How does a binder grip a helical surface where greasy side chains sit among arginines and small polar groups? Covering the former sheds water favorably, but burying the latter without partners carries a cost. That is the problem posed by this site on PatD, the heterocyst frequency control protein of cyanobacteria.

Target sequence: MLPKFSQESYLNFLVVLTKLQGQVGANDVNLAKLSENLQELQGIFQEQILGSTLEGLDSSLTSVFQSTQTEIQRNLRLLATDLLFLQSARQQKTKEQRLGVMCDRIEQLISYSQIILERLGEI

Starting minibinder, 94 residues: EEEEEEEEEEEEEEEEERRREEIKEYKQMLKMAREEARDYVKDGSMSPDDARIFMKLVRKIQKLLKSAKQNPKQIELIEELIRLLLKLLIKANQ

Predicted starting complex, target first:
Amino acid sequence: MLPKFSQESYLNFLVVLTKLQGQVGANDVNLAKLSENLQELQGIFQEQILGSTLEGLDSSLTSVFQSTQTEIQRNLRLLATDLLFLQSARQQKTKEQRLGVMCDRIEQLISYSQIILERLGEI
Amino acid sequence: EEEEEEEEEEEEEEEEERRREEIKEYKQMLKMAREEARDYVKDGSMSPDDARIFMKLVRKIQKLLKSAKQNPKQIELIEELIRLLLKLLIKANQ
Repeated sequence: MLPKFSQESYLNFLVVLTKLQGQVGANDVNLAKLSENLQELQGIFQEQILGSTLEGLDSSLTSVFQSTQTEIQRNLRLLATDLLFLQSARQQKTKEQRLGVMCDRIEQLISYSQIILERLGEI
Repeated sequence: EEEEEEEEEEEEEEEEERRREEIKEYKQMLKMAREEARDYVKDGSMSPDDARIFMKLVRKIQKLLKSAKQNPKQIELIEELIRLLLKLLIKANQ
């Protein structure tokens, strides 16, 4: 029951990450859409993923999930800051650098999410 | 017993490395924000009052970064203050 809900939550999280990845890579970046999808991503993590209990897992799985979720939370906060840097940038070269940082961070979040999904599939 | 102690040491090392990387990231973010602010001040886009507030925030962030290894709660405050810096830059961009 708990692993299935967590899988669905992380799959939803991954869908929004994939949307963000496409938006950051687009020729015409829409800041309002980025902000909206970032808020949705944060909501899924806070309400569904962190709202789930890790009780009942053995200690090795609990450690991996807690460590990975801590990294996801940190990178979500940093991604929100990346968006502010993108909004403050004037020069096209600087905007491209900010988008590159965002893209790299989104790829990290996707990778962390896939680690969790892989481990949940082993349960 | 040895296995449990080693596991705890590994977790502490991971947390310390994570904190060290966070501090490094925020130092880089502060550097980037200051570089952008320099341009805005130079061309007059940032008011003298906003520039004064910006510099006060920079000094506060720098103090917090010096003690951040010992005070993990300061990381959240540093983050908040960096966001305030960026909002001043966004205001100047309008």

None of these binders has been made or assayed; all structures and outcomes are computed. Each mutant is built from, and compared with, the baseline, the best design so far.

## Mutant 1

Does E22A/E36V/Y40F retain, exceed or fall short of the baseline's predicted binding? It falls far short. Ala22 loses a salt bridge to target Arg77, Val36 loses links to target Ser88 and Arg98, and Phe40 cannot hydrogen-bond to the Ser88 backbone. Any of these polar losses could contribute.

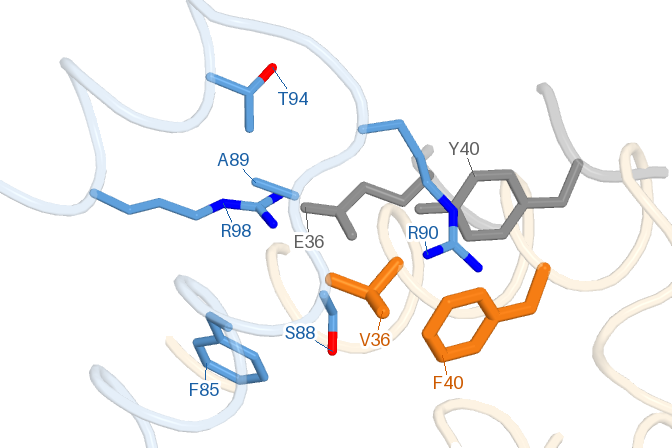
E36V and Y40F (old side chains gray, new orange) near target Ser88, Arg90 and Arg98 (blue). Throughout, dashed lines are the polar contacts of just the one model drawn; the text goes by what most predictions agree on, which may be fewer bonds.

## Mutant 2

Does Y26R/M32H/R83K attach better? No, about as before, in the model. Arg26 brings like charge near target Arg77, His32 keeps contact with target Phe85, and Lys83 drops hydrogen bonds to target Arg77 and Thr81. Those bonds appear dispensable.

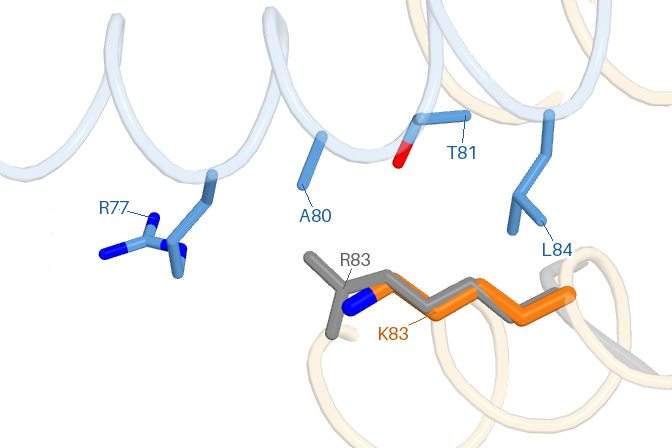
R83K near target Arg77, Thr81 and Leu84.

## Mutant 3

Is E22A/E79Y/R83I predicted to enhance affinity, reduce it or be neutral? It enhances affinity and becomes the baseline. Ala22 and Tyr79 give up salt bridges to target Arg77, but Tyr79 lies against Arg77 and target Thr81 and hydrogen-bonds to the Arg77 backbone. Ile83 offers target Leu84 a nonpolar partner. Better packing plausibly outweighs the lost charge pairs.

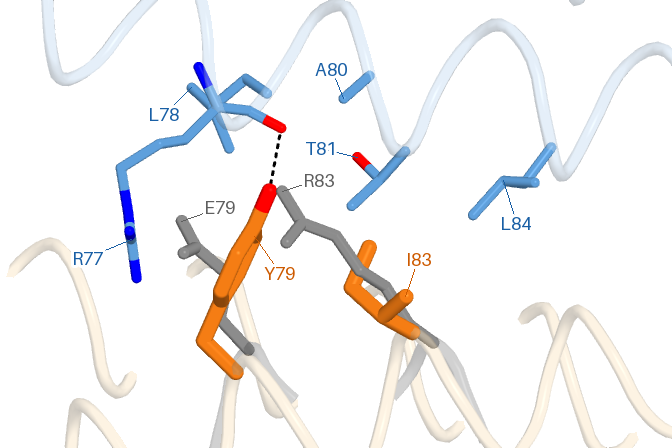
E79Y and R83I near target Arg77, Thr81 and Leu84.

## Mutant 4

Does predicted binding get better or worse with D43E/L86E/N93H? Much worse. Glu43 keeps the bridge to target Arg90, but His93 loses hydrogen bonds to target Gln87 and Arg90. Glu86 presses a charge against target Leu84 and Phe85, probably an expensive place to shed water.

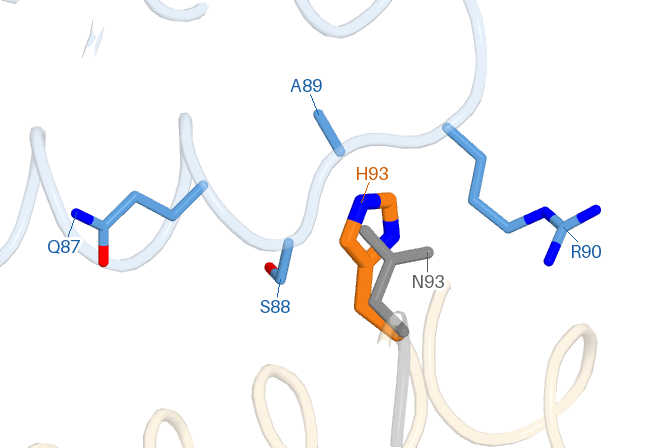
N93H near target Gln87, Ser88 and Arg90.

## Mutant 5

Does M29E/S45R/N93T compromise recognition? Yes, in the prediction. Glu29 hydrogen-bonds to target Thr81 but approaches target Asp82, while Arg45 replaces a hydrogen bond to target Arg90 with another like-charge encounter. Thr93 also loses asparagine's hydrogen bonds. Repulsion is a plausible contributor.

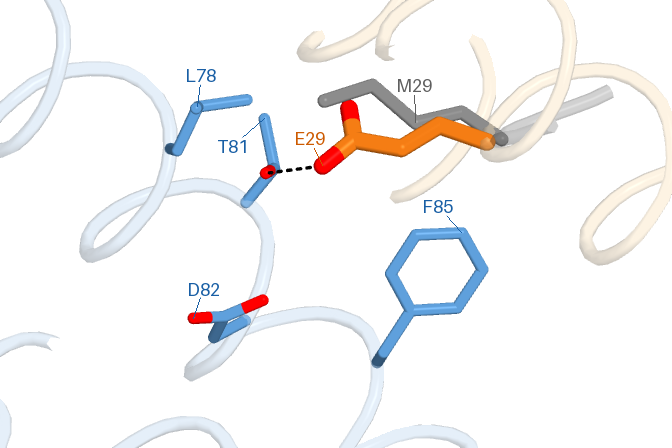
M29E near target Thr81, Asp82 and Phe85.

## Mutant 6

Does E25I/Y40F/L86M improve predicted binding? No, it is roughly neutral. Ile25 loses a bridge to target Arg74, while Met86, greasy and flexible, still covers target Leu84 and Phe85. Phe40 again forfeits its hydrogen bond, so suspicion in mutant 1 shifts toward E36V.

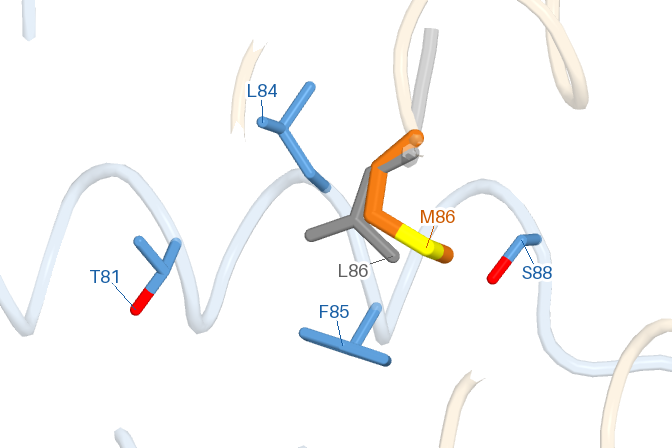
L86M near target Leu84 and Phe85.

## Mutant 7

Does A33S/Y79W/L86N match, beat or trail the baseline? Its predicted binding trails badly. Ser33, like alanine, only grazes target Phe85, and Trp79 hydrogen-bonds to target Arg77 and Thr81. Asn86 still meets target Leu84 and Phe85, but its polar amide probably suits them poorly.

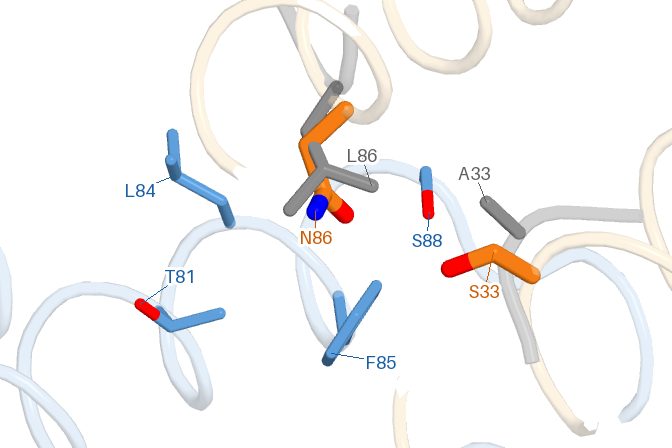
L86N and A33S near target Leu84 and Phe85.

## Mutant 8

Will E76Y/L86F/I90V attach more firmly? No, far less firmly, the model suggests. Tyr76 trades a salt bridge for simple contact with target Arg77, Phe86 extends to target Thr81, and the shorter Val90 no longer reaches target Ser88. These swaps stay largely nonpolar, so shape may matter too.

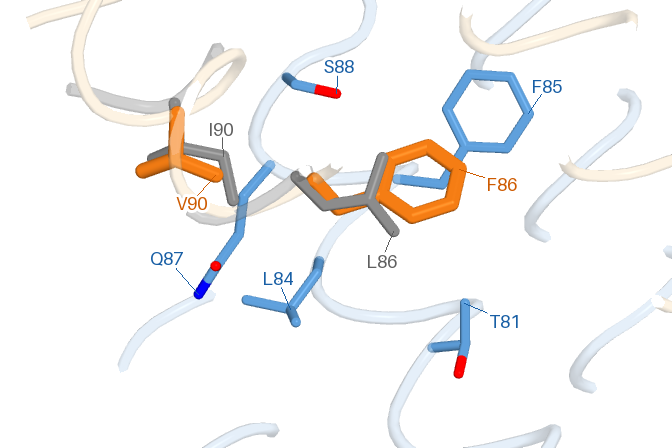
L86F and I90V near target Thr81, Leu84, Phe85 and Ser88.

## Mutant 9

How would you classify M32V/S45H/I90Y? As strongly affinity-reducing, by prediction. Val32 keeps contact with target Phe85, but His45 loses the hydrogen bond to target Arg90. Tyr90 touches target Gln87 without isoleucine's hold on target Leu84 and Ser88, suggesting that the ring fits poorly.

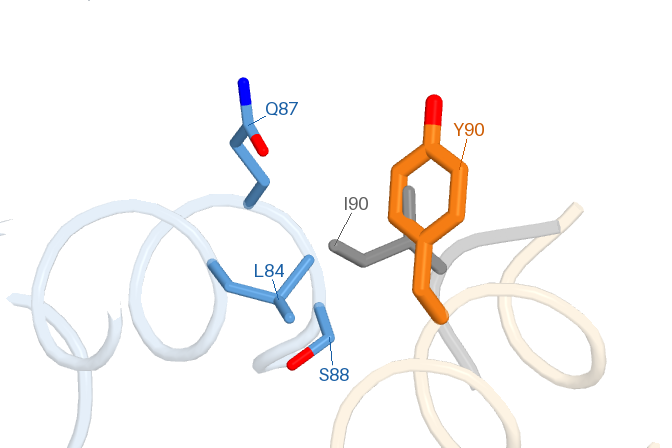
I90Y near target Leu84, Gln87 and Ser88.

## Mutant 10

Is binding expected to be worse or better with E14H/R18D/M29N? Better, and this becomes the baseline. His14 reaches target Ser67 and Thr70, where glutamate had no lasting contact. Asp18 forms a salt bridge with target Arg74, despite nearby target Glu71. Asn29 hydrogen-bonds to target Thr81 while still touching target Phe85. Any of the three may carry the gain.

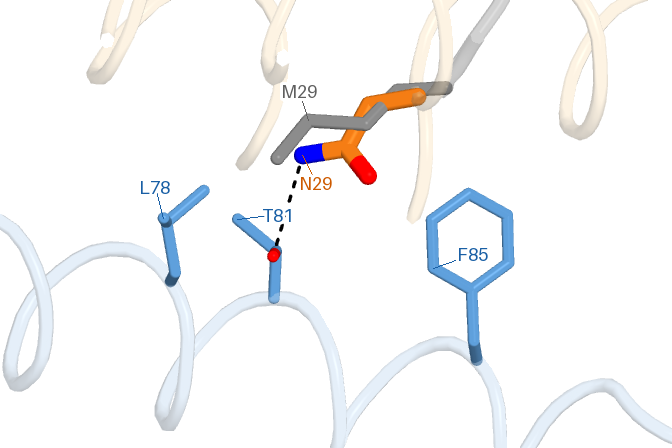
M29N near target Thr81 and Phe85.

## Mutant 11

Does recognition suffer with E7K/A22K/N29L? Yes, predicted recognition declines. Lys7 makes no lasting contact, and Lys22 brings positive charge toward target Arg74 while loosening alanine's contact there. Leu29 loses both the hydrogen bond to target Thr81 and contact with target Phe85, so extra grease need not mean better packing.

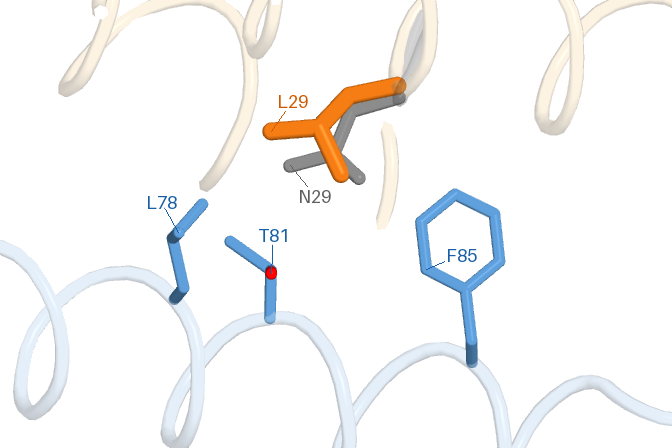
N29L near target Thr81 and Phe85.

## Mutant 12

Does Y26Q/Y40E/N93T improve binding? No, predicted binding is much worse. Gln26 leaves target Leu78, Glu40 loses tyrosine's hold on target Ser88 and Arg90, and Thr93 abandons hydrogen bonds to target Gln87, Ser88 and Arg90. Loosening both binder helices at the same spot may explain the drop.

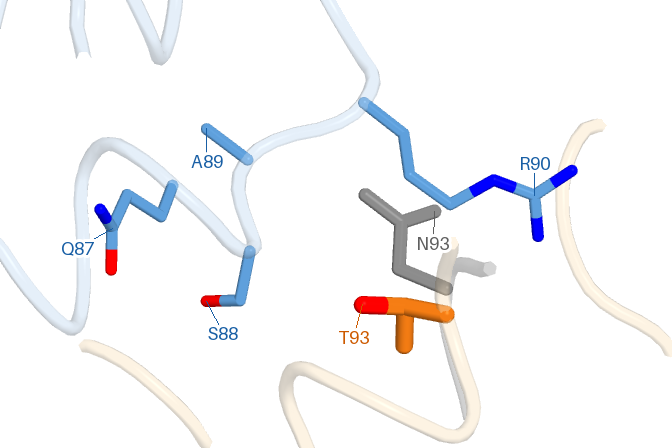
N93T near target Gln87, Ser88 and Arg90.

## Mutant 13

Where does D18Y/Y40D/S45Q stand against the baseline? Far below it in predicted binding. Tyr18 loses the bridge to target Arg74, and Gln45 lets go of target Arg90. Asp40 gains a bridge to Arg90, but the binder shifts position, making individual effects hard to separate.

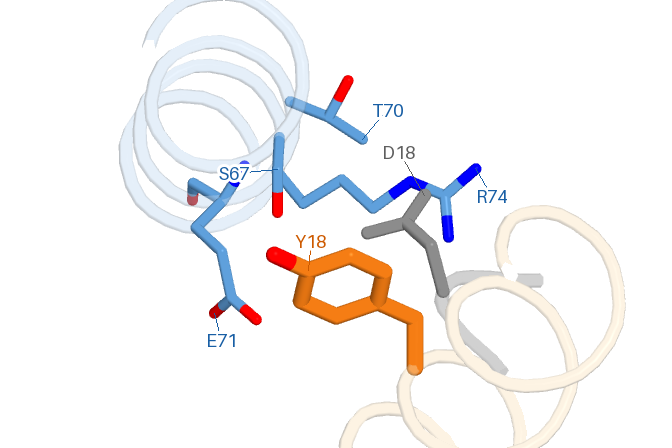
D18Y near target Thr70, Glu71 and Arg74.

## Mutant 14

Does E3H/Y26H/L89D attach better than before? No, modelled attachment is about the same. His3 stays off the interface, His26 only brushes target Leu78, and Asp89 gains a bridge to target Arg90. Gains and losses may cancel.

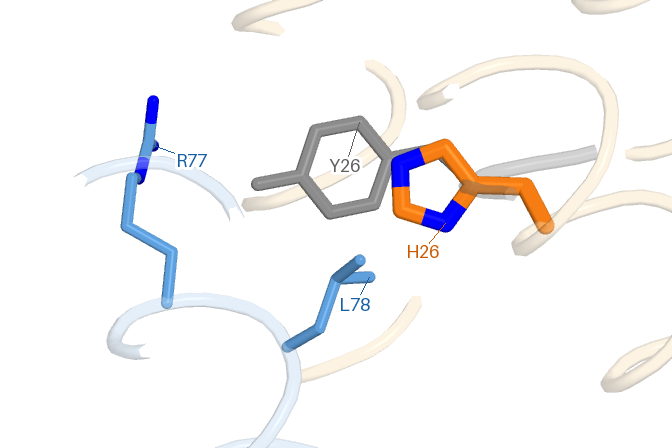
Y26H near target Arg77 and Leu78.

## Mutant 15

Is H14N/Y40V/N93S affinity-enhancing, affinity-reducing or neutral? It is predicted to be neutral. Asn14 loosens contact with target Ser67 and Thr70, Val40 loses the hydrogen bond to target Ser88, and Ser93 touches target Ser88 and Arg90 without asparagine's hydrogen bonds. The contacts do not explain this tolerance, but it argues against those bonds being essential.

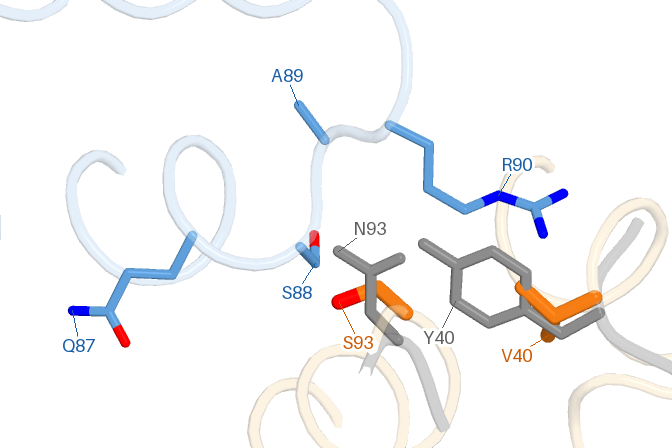
N93S and Y40V near target Gln87, Ser88 and Arg90.

## Mutant 16

Which way does binding move with E7P/Y26F/E36I? Sharply downward, in the prediction. Pro7 lies away from the target and may disturb its helix, while Phe26 loses target Leu78. Ile36 touches target Phe85 but surrenders glutamate's links to target Ser88 and Arg98, echoing mutant 1.

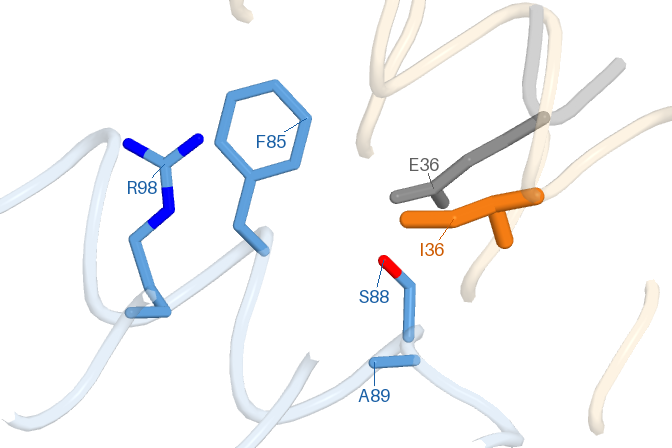
E36I near target Phe85, Ser88 and Arg98.

## Mutant 17

Is recognition compromised by A22E/N29D/D43S? Yes, according to the model. Glu22 bridges to target Arg77, and Asp29 exchanges its hydrogen bond to target Thr81 for a bridge to target Arg98. Ser43 loses the bridge to target Arg90, and binder His14 disengages. The new charge pairs apparently fail to compensate.

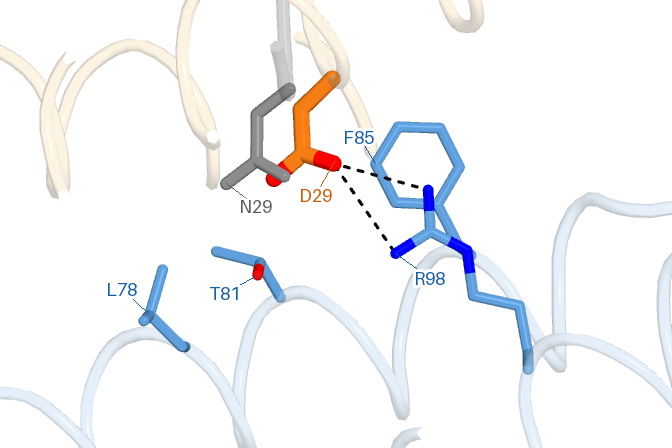
N29D near target Thr81, Phe85 and Arg98.

## What the target wants

The best design overall is mutant 10, which carries E14H, R18D, E22A, M29N, E79Y and R83I and has a confidently predicted interface.

Final sequence: EEEEEEEEEEEEEHEEEDRREAIKEYKQNLKMAREEARDYVKDGSMSPDDARIFMKLVRKIQKLLKSAKQNPKQIELIYELIILLLKLLIKANQ

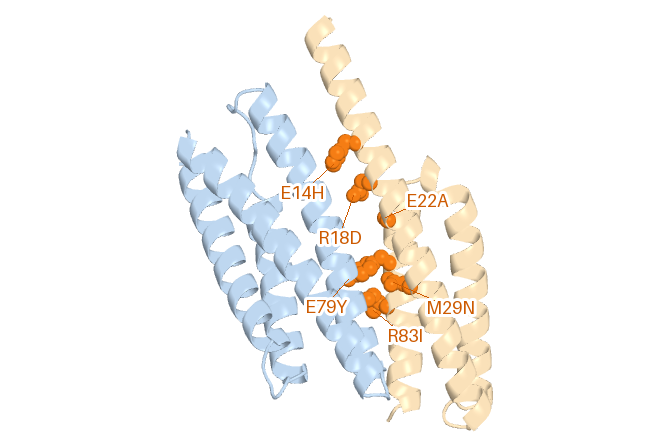
The final complex, with the target pale blue, the binder pale orange and side chains changed from the start as orange spheres.

Because mutations always came in groups, each preference is an inference. The predictions favor a well-fitted nonpolar center on binder helix 3: Ile83, leucine or methionine at 86, and Ile90 over the target's Leu84, Phe85 and Ser88, with binder Tyr79 alongside target Arg77 and Thr81.

On binder helix 1 and the following loop, they favor matched polar groups: Asp18 for target Arg74, neutral Asn29 for target Thr81, Glu36 for target Ser88 and Arg98, and Asp43 and Ser45 for target Arg90. Small Ala22 suits the space beside target Arg74. Binder Tyr40 and Asn93 add hydrogen bonds, though some replacements are tolerated.

The predictions disfavor polar or aromatic residues at binder position 86, resizing Ile90, nonpolar residues at 36, acids at 29 or 40, and larger side chains at 45. Even on this arginine-rich surface, an extra salt bridge does not reliably improve predicted binding.